# Changes to a minibinder against ribosome-binding factor A

The target was bacterial ribosome-binding factor A.

Target sequence: MDNKNRPFKRKDRVSELIWHELGTLILREVEFENAIVTITKVELSDKLDFVKIFVSILPESQEEEALRVLNTRRPYLQSMLLRKINIRPMPTLDFRIDRGTLNAAGVERALLEK

Starting binder sequence: EKYYIIFIFRSKKITVKDILELVQEKVEERGGDPELLKLIKEIKEKIEQAEKEGKGSPDRYPVYVDVPKEIMKKLLSFMEEVIKEAESQ

This is the structural model for those sequences.
Amino acid sequence: MDNKNRPFKRKDRVSELIWHELGTLILREVEFENAIVTITKVELSDKLDFVKIFVSILPESQEEEALRVLNTRRPYLQSMLLRKINIRPMPTLDFRIDRGTLNAAGVERALLEK
Amino acid sequence: EKYYIIFIFRSKKITVKDILELVQEKVEERGGDPELLKLIKEIKEKIEQAEKEGKGSPDRYPVYVDVPKEIMKKLLSFMEEVIKEAESQ
């Protein structure tokens, strides 16, 4: 019965589309070596002008290189995503490593990173 | 809490399917968390279905799952452990 959580809100729909299409685009358009990349969270801003894409990259030794590759490809990914989703304006992609949710057994590590 | 698992793992020593089998073994040895085993089974089934449909190896399509954050954390932790062990061989 939860109609408070309506399935057709612009923010939720845009987030879901970004999540689905971006995963496919990254796999097809970005090359990593010996890494498993997982999109763990998509945070769309309230104004729909940027979206944080949190990723977990395994093994940890590949995090720096994978993030560098993602950021190098970001303008291209942004352009391709706009063409697939056709939402205007297209939120700006902001890739972040998910350190506080998936990679930390201790608070100490999260504090050092932030 | 949707997650897309993007398998871009290209090792000559071990495949993504091998990783999933080894992770399953470790989970079973460490209490057999039923939610985690269910997730592993779901991923394996999606990979098998995609192969039957001619989509190729797991590194050609993302797998997405909708599970609690804590279950995903456990999966990723086990996967990292297995990958590190495989790279040391």

All structures and effects on binding described here came from a prediction model, and none was measured in the laboratory.

## The third helix and second strand

The first mutant carried Leu76→Ala/Glu80→Gln in the binder's third helix. Leu76 had rested against target Leu58 and Leu102. Glu80 had touched target Leu58 and Pro59 and hydrogen-bonded to the backbone of target Glu60, close to that residue's like charge. The mutant came out behind in the prediction, so the starting sequence remained the working design. The model could not place it reliably on the target, leaving no contacts to interpret. Loss of leucine's nonpolar bulk was a plausible cause, but the changes were not separated.

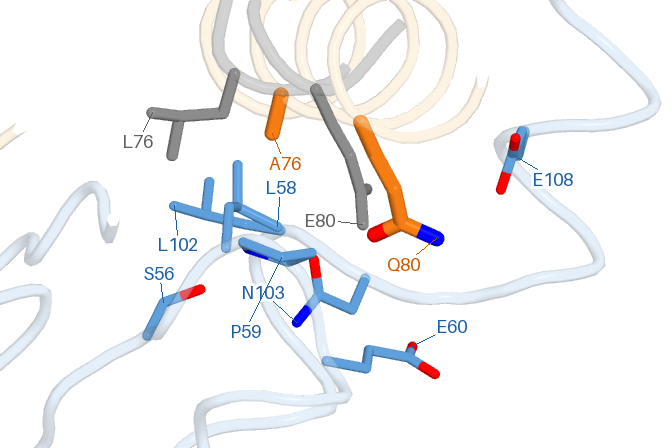
Leu76→Ala/Glu80→Gln, with old side chains in gray, new ones in orange and target residues, including Leu58, Pro59, Glu60 and Leu102, in blue. The close-ups each come from a single predicted structure, whose polar contacts are dashed; the text follows the consensus of the predictions, so the two can differ.

Pro62→Leu replaced a second-strand residue that had lain against target Thr24 and Leu27. Computed binding went up, and this mutant became the working design. Leu62 reached Gly23 in the same target helix. Binder Arg60 gained a hydrogen bond to the backbone of target Leu27 and a salt bridge with target Glu31, and binder Met79 met target Ile36. Binder Tyr4 lost a hydrogen bond to target His20, and binder Lys73 left target Thr101. Proline lacks a backbone NH and fits poorly in most strands, so leucine may have let this strand settle better while covering the surface left open by glycine.

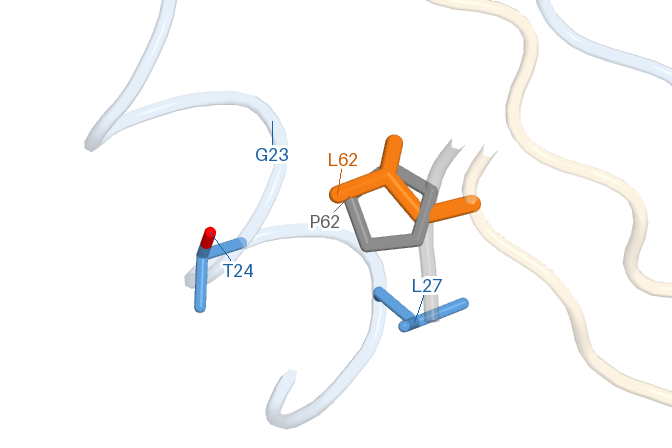
Pro62→Leu beside target Gly23, Thr24 and Leu27.

## Around the target's acidic residues

In the loop after the binder's first strand, Arg10→Lys altered a residue that had formed a salt bridge with target Glu31 and a backbone hydrogen bond to target Asn34. Predicted binding held level, and the change was not kept. Lysine preserved the salt bridge without the hydrogen bond, while binder Lys73 returned to target Thr101. Either positive side chain appeared to serve.

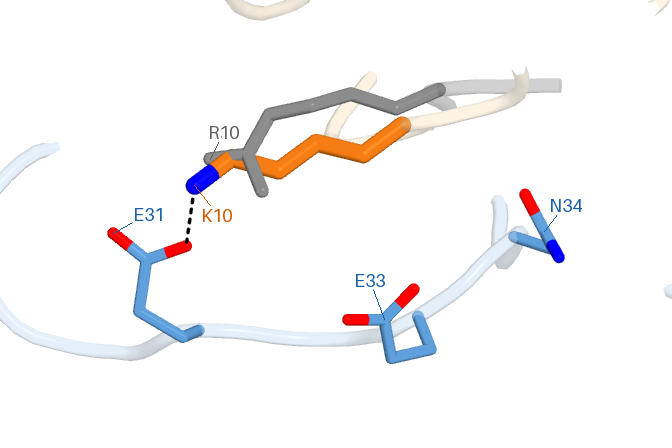
Arg10→Lys with target Glu31, Glu33 and Asn34.

Glu80→Arg reversed the charge of the binder residue that had sat against target Leu58 and Pro59, near target Glu60. The mutant came out about even in the prediction, so Glu80 stayed. Arginine touched Leu58 and formed a salt bridge with Glu60, and binder Leu76 gained contact with target Leu102. Surface salt bridges compete with water, which may explain why pairing the charges brought no clear benefit.

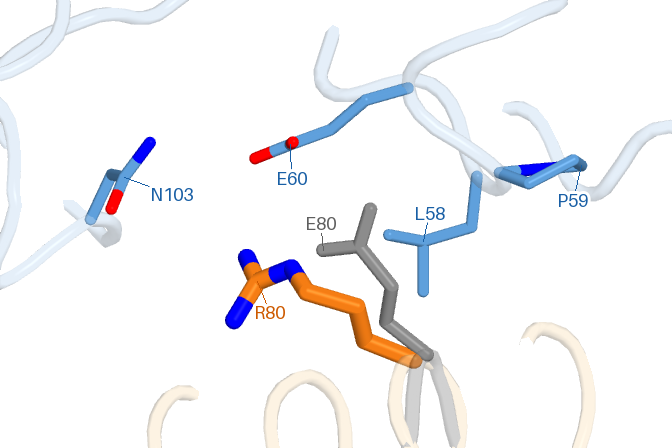
Glu80→Arg near target Leu58, Pro59 and Glu60.

The next mutant combined Ser11→Lys/Tyr64→Pro. The backbone of Ser11 had hydrogen-bonded to target Asn34, while Tyr64, in the second strand, had only grazed target His20. Computed binding was essentially unchanged, and neither change was carried forward. Lys11 kept the backbone bond, which needed no particular side chain, and Pro64 made no lasting contact. Binder Lys73 gained target Thr101 as binder Glu80 lost target Pro59. Neither original side chain seemed essential in this design.

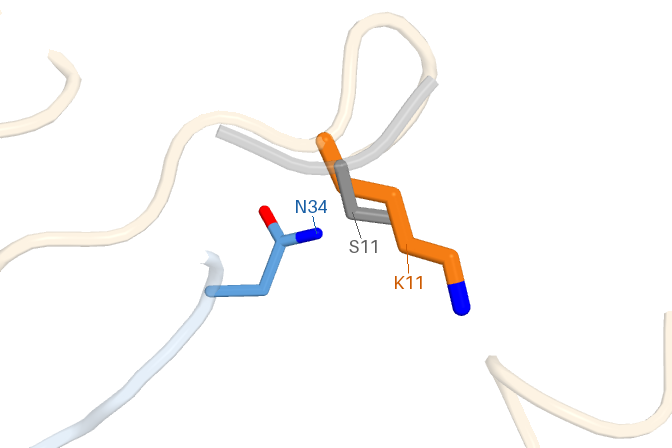
Ser11→Lys next to target Asn34.

Tyr61→Val shrank a second-strand residue that had only brushed target Leu27. The prediction did not separate this mutant from the working design, which kept tyrosine. Valine's contact with Leu27 was just as faint, suggesting that the position contributed little to the interface.

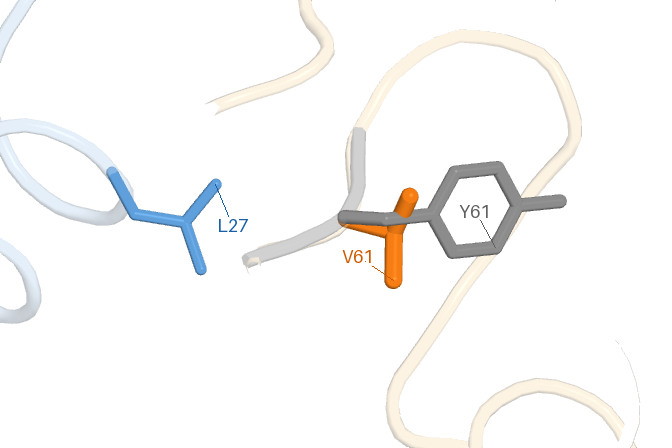
Tyr61→Val beside target Leu27.

Arg60→Tyr/Tyr64→Phe changed the same strand. Binder Arg60 had hydrogen-bonded to the backbones of target Leu27 and Val30 and paired with target Glu31, whereas Tyr64 had skimmed target His20. Computed binding went down, and the pair was dropped. Tyr60 lay against Leu27 without arginine's polar bonds, Phe64 found no stable partner, and binder Tyr4 regained its hydrogen bond to His20. Losing arginine's hold on the end of the target helix was the likelier cause, although neither change was tested alone.

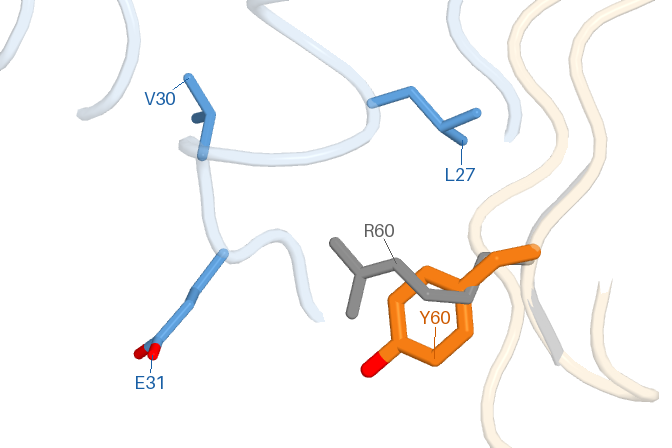
Arg60→Tyr with target Leu27, Val30 and Glu31.

## The paired strand and the flanking helix

Ile6→Thr fell in the binder's first strand, which paired with a strand of the target. Ile6 had shared backbone hydrogen bonding with target Val37 and nestled among target Ile26, Leu27, Val37 and Ile39. This mutant came out behind in the prediction and was set aside. Threonine kept the backbone pairing, but its side chain reached only Leu27. It was probably too small and polar for that hydrophobic patch.

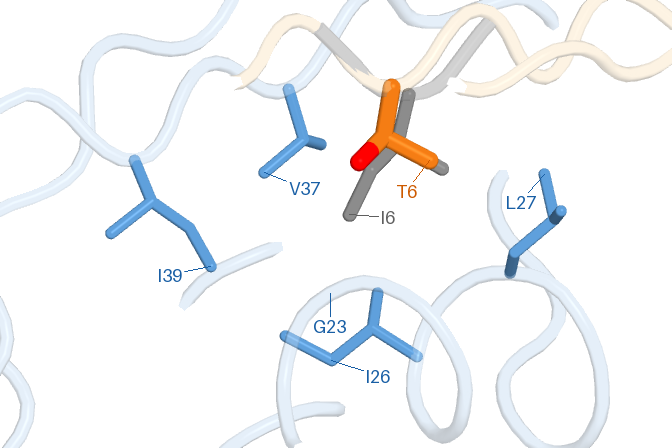
Ile6→Thr among target Ile26, Leu27, Val37 and Ile39.

Further along the binder came Ile8→Ser/Lys12→Ser. Ile8 had touched target Phe32 and paired with the backbone of target Ala35, while Lys12, in the loop, had no regular partner. The mutant came out ahead in the prediction, and both changes entered the working design. Ser8 retained those contacts and added a hydrogen bond to the Phe32 backbone. Ser12 remained free of the target, and binder Arg60 lost its salt bridge with target Glu31. A small hydroxyl side chain may have suited the target loop's available backbone, though a contribution from Ser12 could not be excluded.

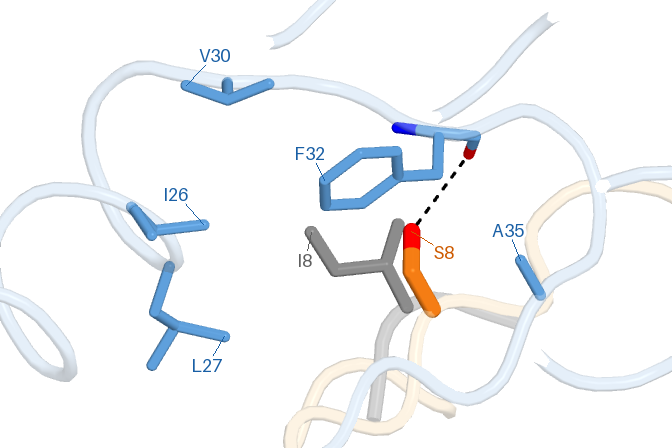
Ile8→Ser near target Val30, Phe32 and Ala35.

Lys73→Ala shortened a third-helix residue that had leaned on target Thr101. There was no clear shift in computed binding, and lysine was retained. Alanine touched target Thr101, Ala104 and Ala105, so a closer approach may have made up for the missing long side chain.

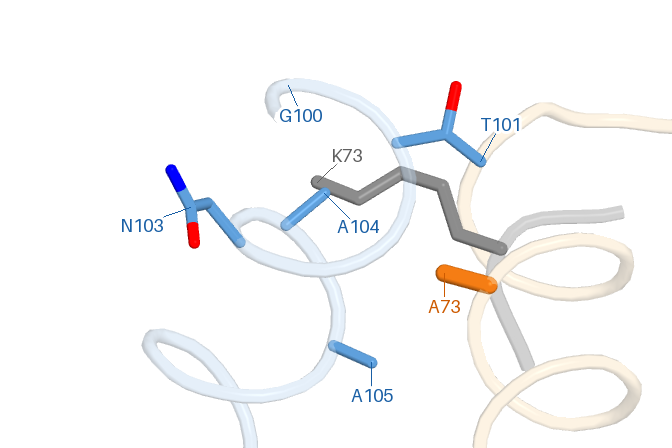
Lys73→Ala facing target Thr101, Ala104 and Ala105.

Tyr4→Ser removed an aromatic ring from the first strand. Tyr4 had contacted target Trp19, His20 and Ile39, hydrogen-bonding to His20 and pairing with the backbone of Ile39. Computed binding went up, and Ser4 joined the working design. Serine kept the backbone pairing and both touched and hydrogen-bonded to Trp19. Binder Tyr64 now lay against Trp19 too, and binder Tyr3 reached target Leu102. The smaller residue may have supplied a well-placed hydroxyl while making room for Tyr64.

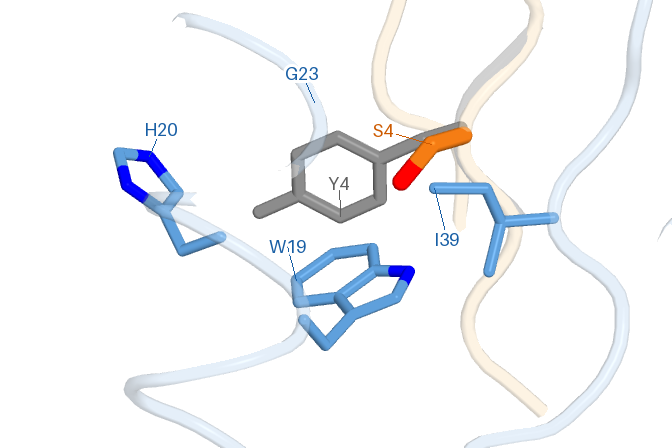
Tyr4→Ser with target Trp19, His20 and Ile39.

Glu80→Arg was tried again in this newer background, where binder Glu80 had touched target Leu58 and remained near target Glu60. Predicted binding stayed about where it was, and the change was left out. Arginine formed the salt bridge with Glu60 and contacted target Leu58 and Leu102. Binder Ser8 gained backbone pairing with target Asn34 and binder Glu87 met target Pro59, but binder Tyr3 and Leu76 lost Leu102 and Leu58, respectively. These gains and losses may have cancelled.

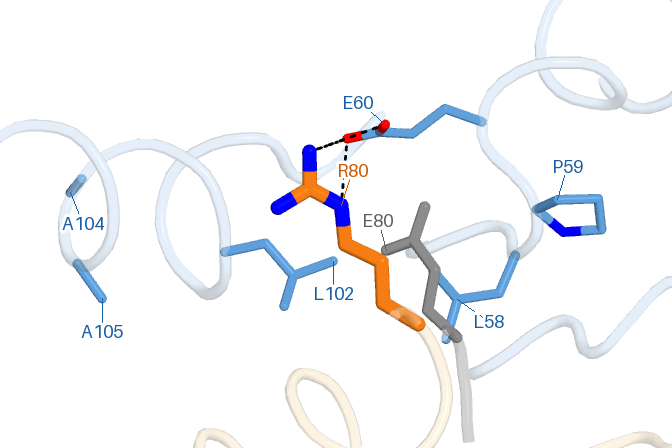
Glu80→Arg alongside target Leu58, Glu60 and Leu102.

Ser8→Ile/Phe9→Tyr restored the original residue at binder position 8 and added a hydroxyl to its neighbor. Ser8 had hydrogen-bonded to the backbones of target Phe32 and Ala35, and Phe9 had covered target Asn34, Ala35 and Ile36. The prediction put this mutant behind, and the working design stood. Ile8 lacked the hydrogen bond to Phe32, and Tyr9 no longer reached Ile36. Binder Arg60 recovered its salt bridge with target Glu31 but stopped resting on target Leu27. The result fitted a useful role for the serine hydroxyl, but Tyr9 could also have been responsible.

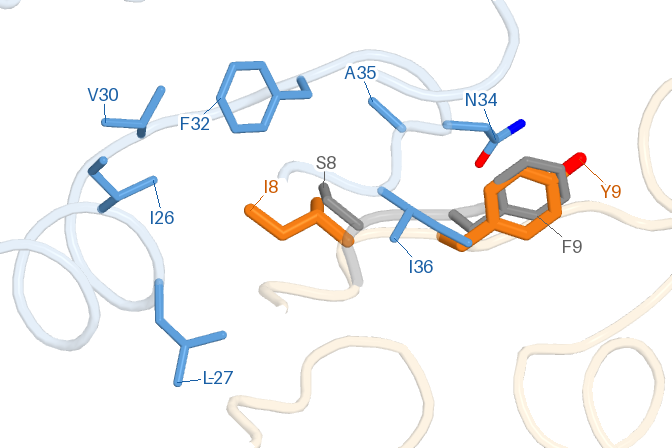
Ser8→Ile/Phe9→Tyr beside target Phe32, Asn34, Ala35 and Ile36.

## The binder's helices and the surface around target Leu58

Val27→Ala trimmed a residue in the binder's first helix that had made no consistent contact with the target. Computed binding held steady, and valine stayed. Alanine did not engage the target either, and the modelled fold apparently tolerated the smaller side chain.

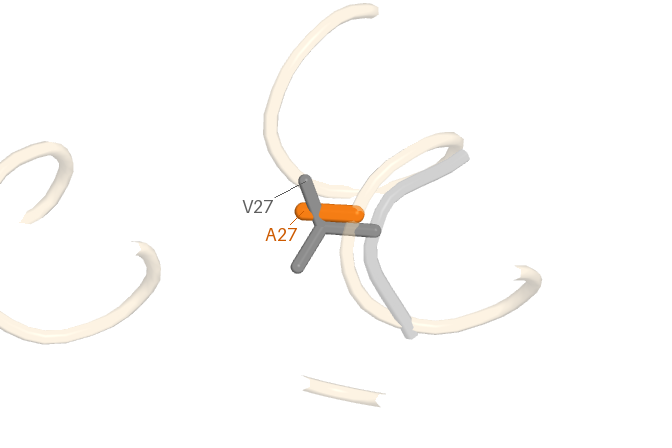
Val27→Ala in the binder, with no target residue near enough to draw.

Leu76→Phe enlarged a third-helix side chain that had rested on target Leu58. The mutant finished level in the prediction and was not adopted. The ring spread across target Ser56, Leu58, Leu102 and Asn103, and binder Lys69 gained contact with target Thr101. Leucine may already have provided most of the useful nonpolar cover.

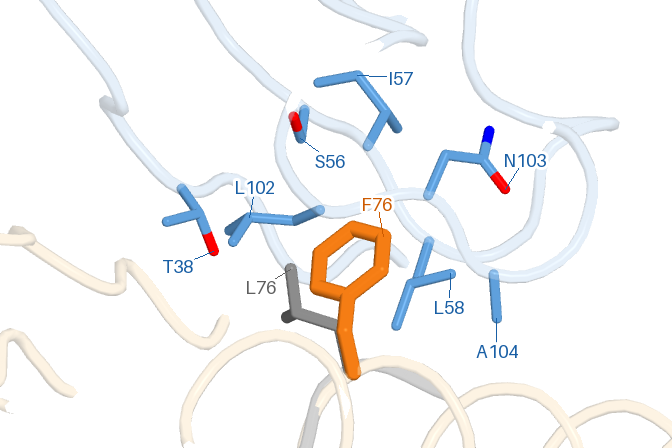
Leu76→Phe with target Ser56, Leu58, Leu102 and Asn103.

Leu76→Met/Ser77→Ala varied the same contact with target Leu58, along with a binder serine that had no settled partner. Neither change was kept, as computed binding was much the same. Met76 touched target Leu58 and Leu102, and Ala77 just reached target Leu111. Binder Ser8 gained backbone pairing with target Asn34, while binder Tyr3 lost Leu102. Position 76 seemed to accept several large hydrophobic side chains.

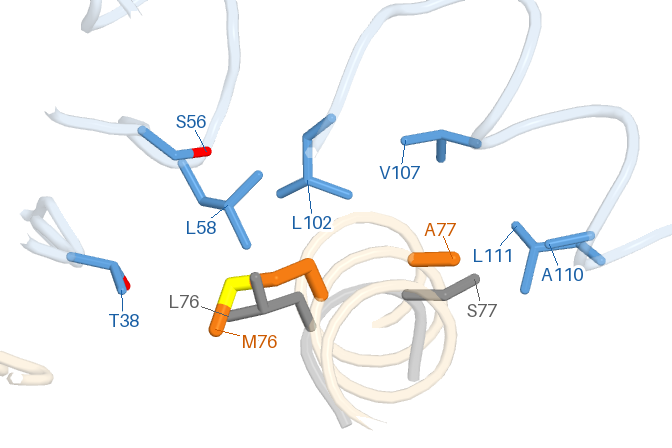
Leu76→Met/Ser77→Ala near target Leu58, Leu102 and Leu111.

Met79→Thr put a short, polar residue where binder methionine had spanned target Ile36 and Leu58. The prediction showed no real difference, and methionine remained. Threonine kept only Leu58, while binder Lys69 picked up target Thr101. The Ile36 contact from this position was perhaps dispensable, or its loss was offset.

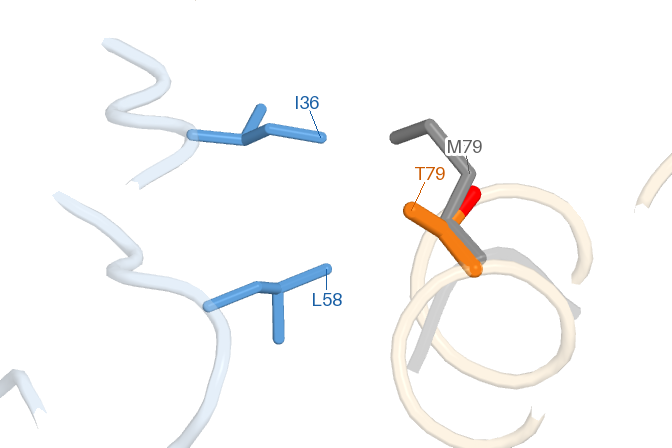
Met79→Thr beside target Ile36 and Leu58.

## The whole interface

The best design carried Tyr4→Ser/Ile8→Ser/Lys12→Ser/Pro62→Leu. It came out far ahead of the starting binder in the prediction, with a confidently modelled interface.

Final binder sequence: EKYSIIFSFRSSKITVKDILELVQEKVEERGGDPELLKLIKEIKEKIEQAEKEGKGSPDRYLVYVDVPKEIMKKLLSFMEEVIKEAESQ

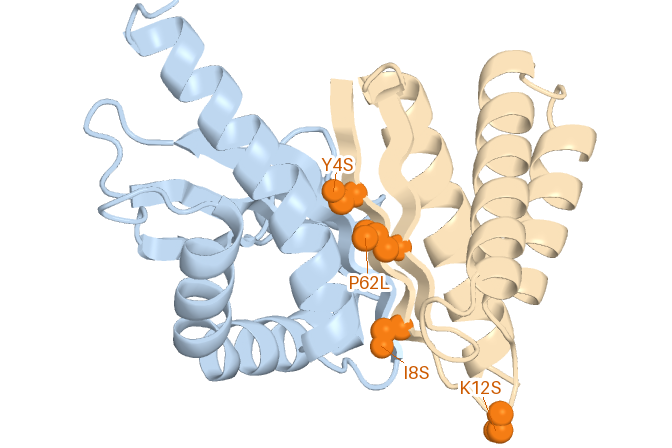
The final complex, with the target in pale blue, the binder in pale orange and side chains that differ from the start as orange spheres.

The predictions favored a binder strand whose positions 4, 6 and 8 paired with the backbones of target Ile39, Val37 and Ala35. At its center they preferred hydrophobic isoleucine, against target Ile26, Leu27 and Val37. At position 4 they preferred a small serine, hydrogen-bonded to target Trp19, over tyrosine. Serine at binder position 8, bonded to the backbone of target Phe32, and phenylalanine at 9, over target Ile36, were also favored, though only on evidence from paired changes.

On the binder's second strand, the model favored leucine over proline at 62, against the target helix, and probably arginine at 60, bonded to the backbones of target Leu27 and Val30. The salt bridge to target Glu31 appeared optional. On the third helix, leucine, phenylalanine or methionine at 76 covered target Leu58 with similar predicted binding.

The predictions argued against a small polar residue at binder position 6, and against the pairs Leu76→Ala/Glu80→Gln, Arg60→Tyr/Tyr64→Phe and Ser8→Ile/Phe9→Tyr. Neither extra contacts from the third helix nor a salt bridge to target Glu60 clearly raised computed binding. What the predictions rewarded was a close fit of the binder's strands, with nonpolar side chains on the target's hydrophobic surface and small hydrogen-bonding ones at its edges.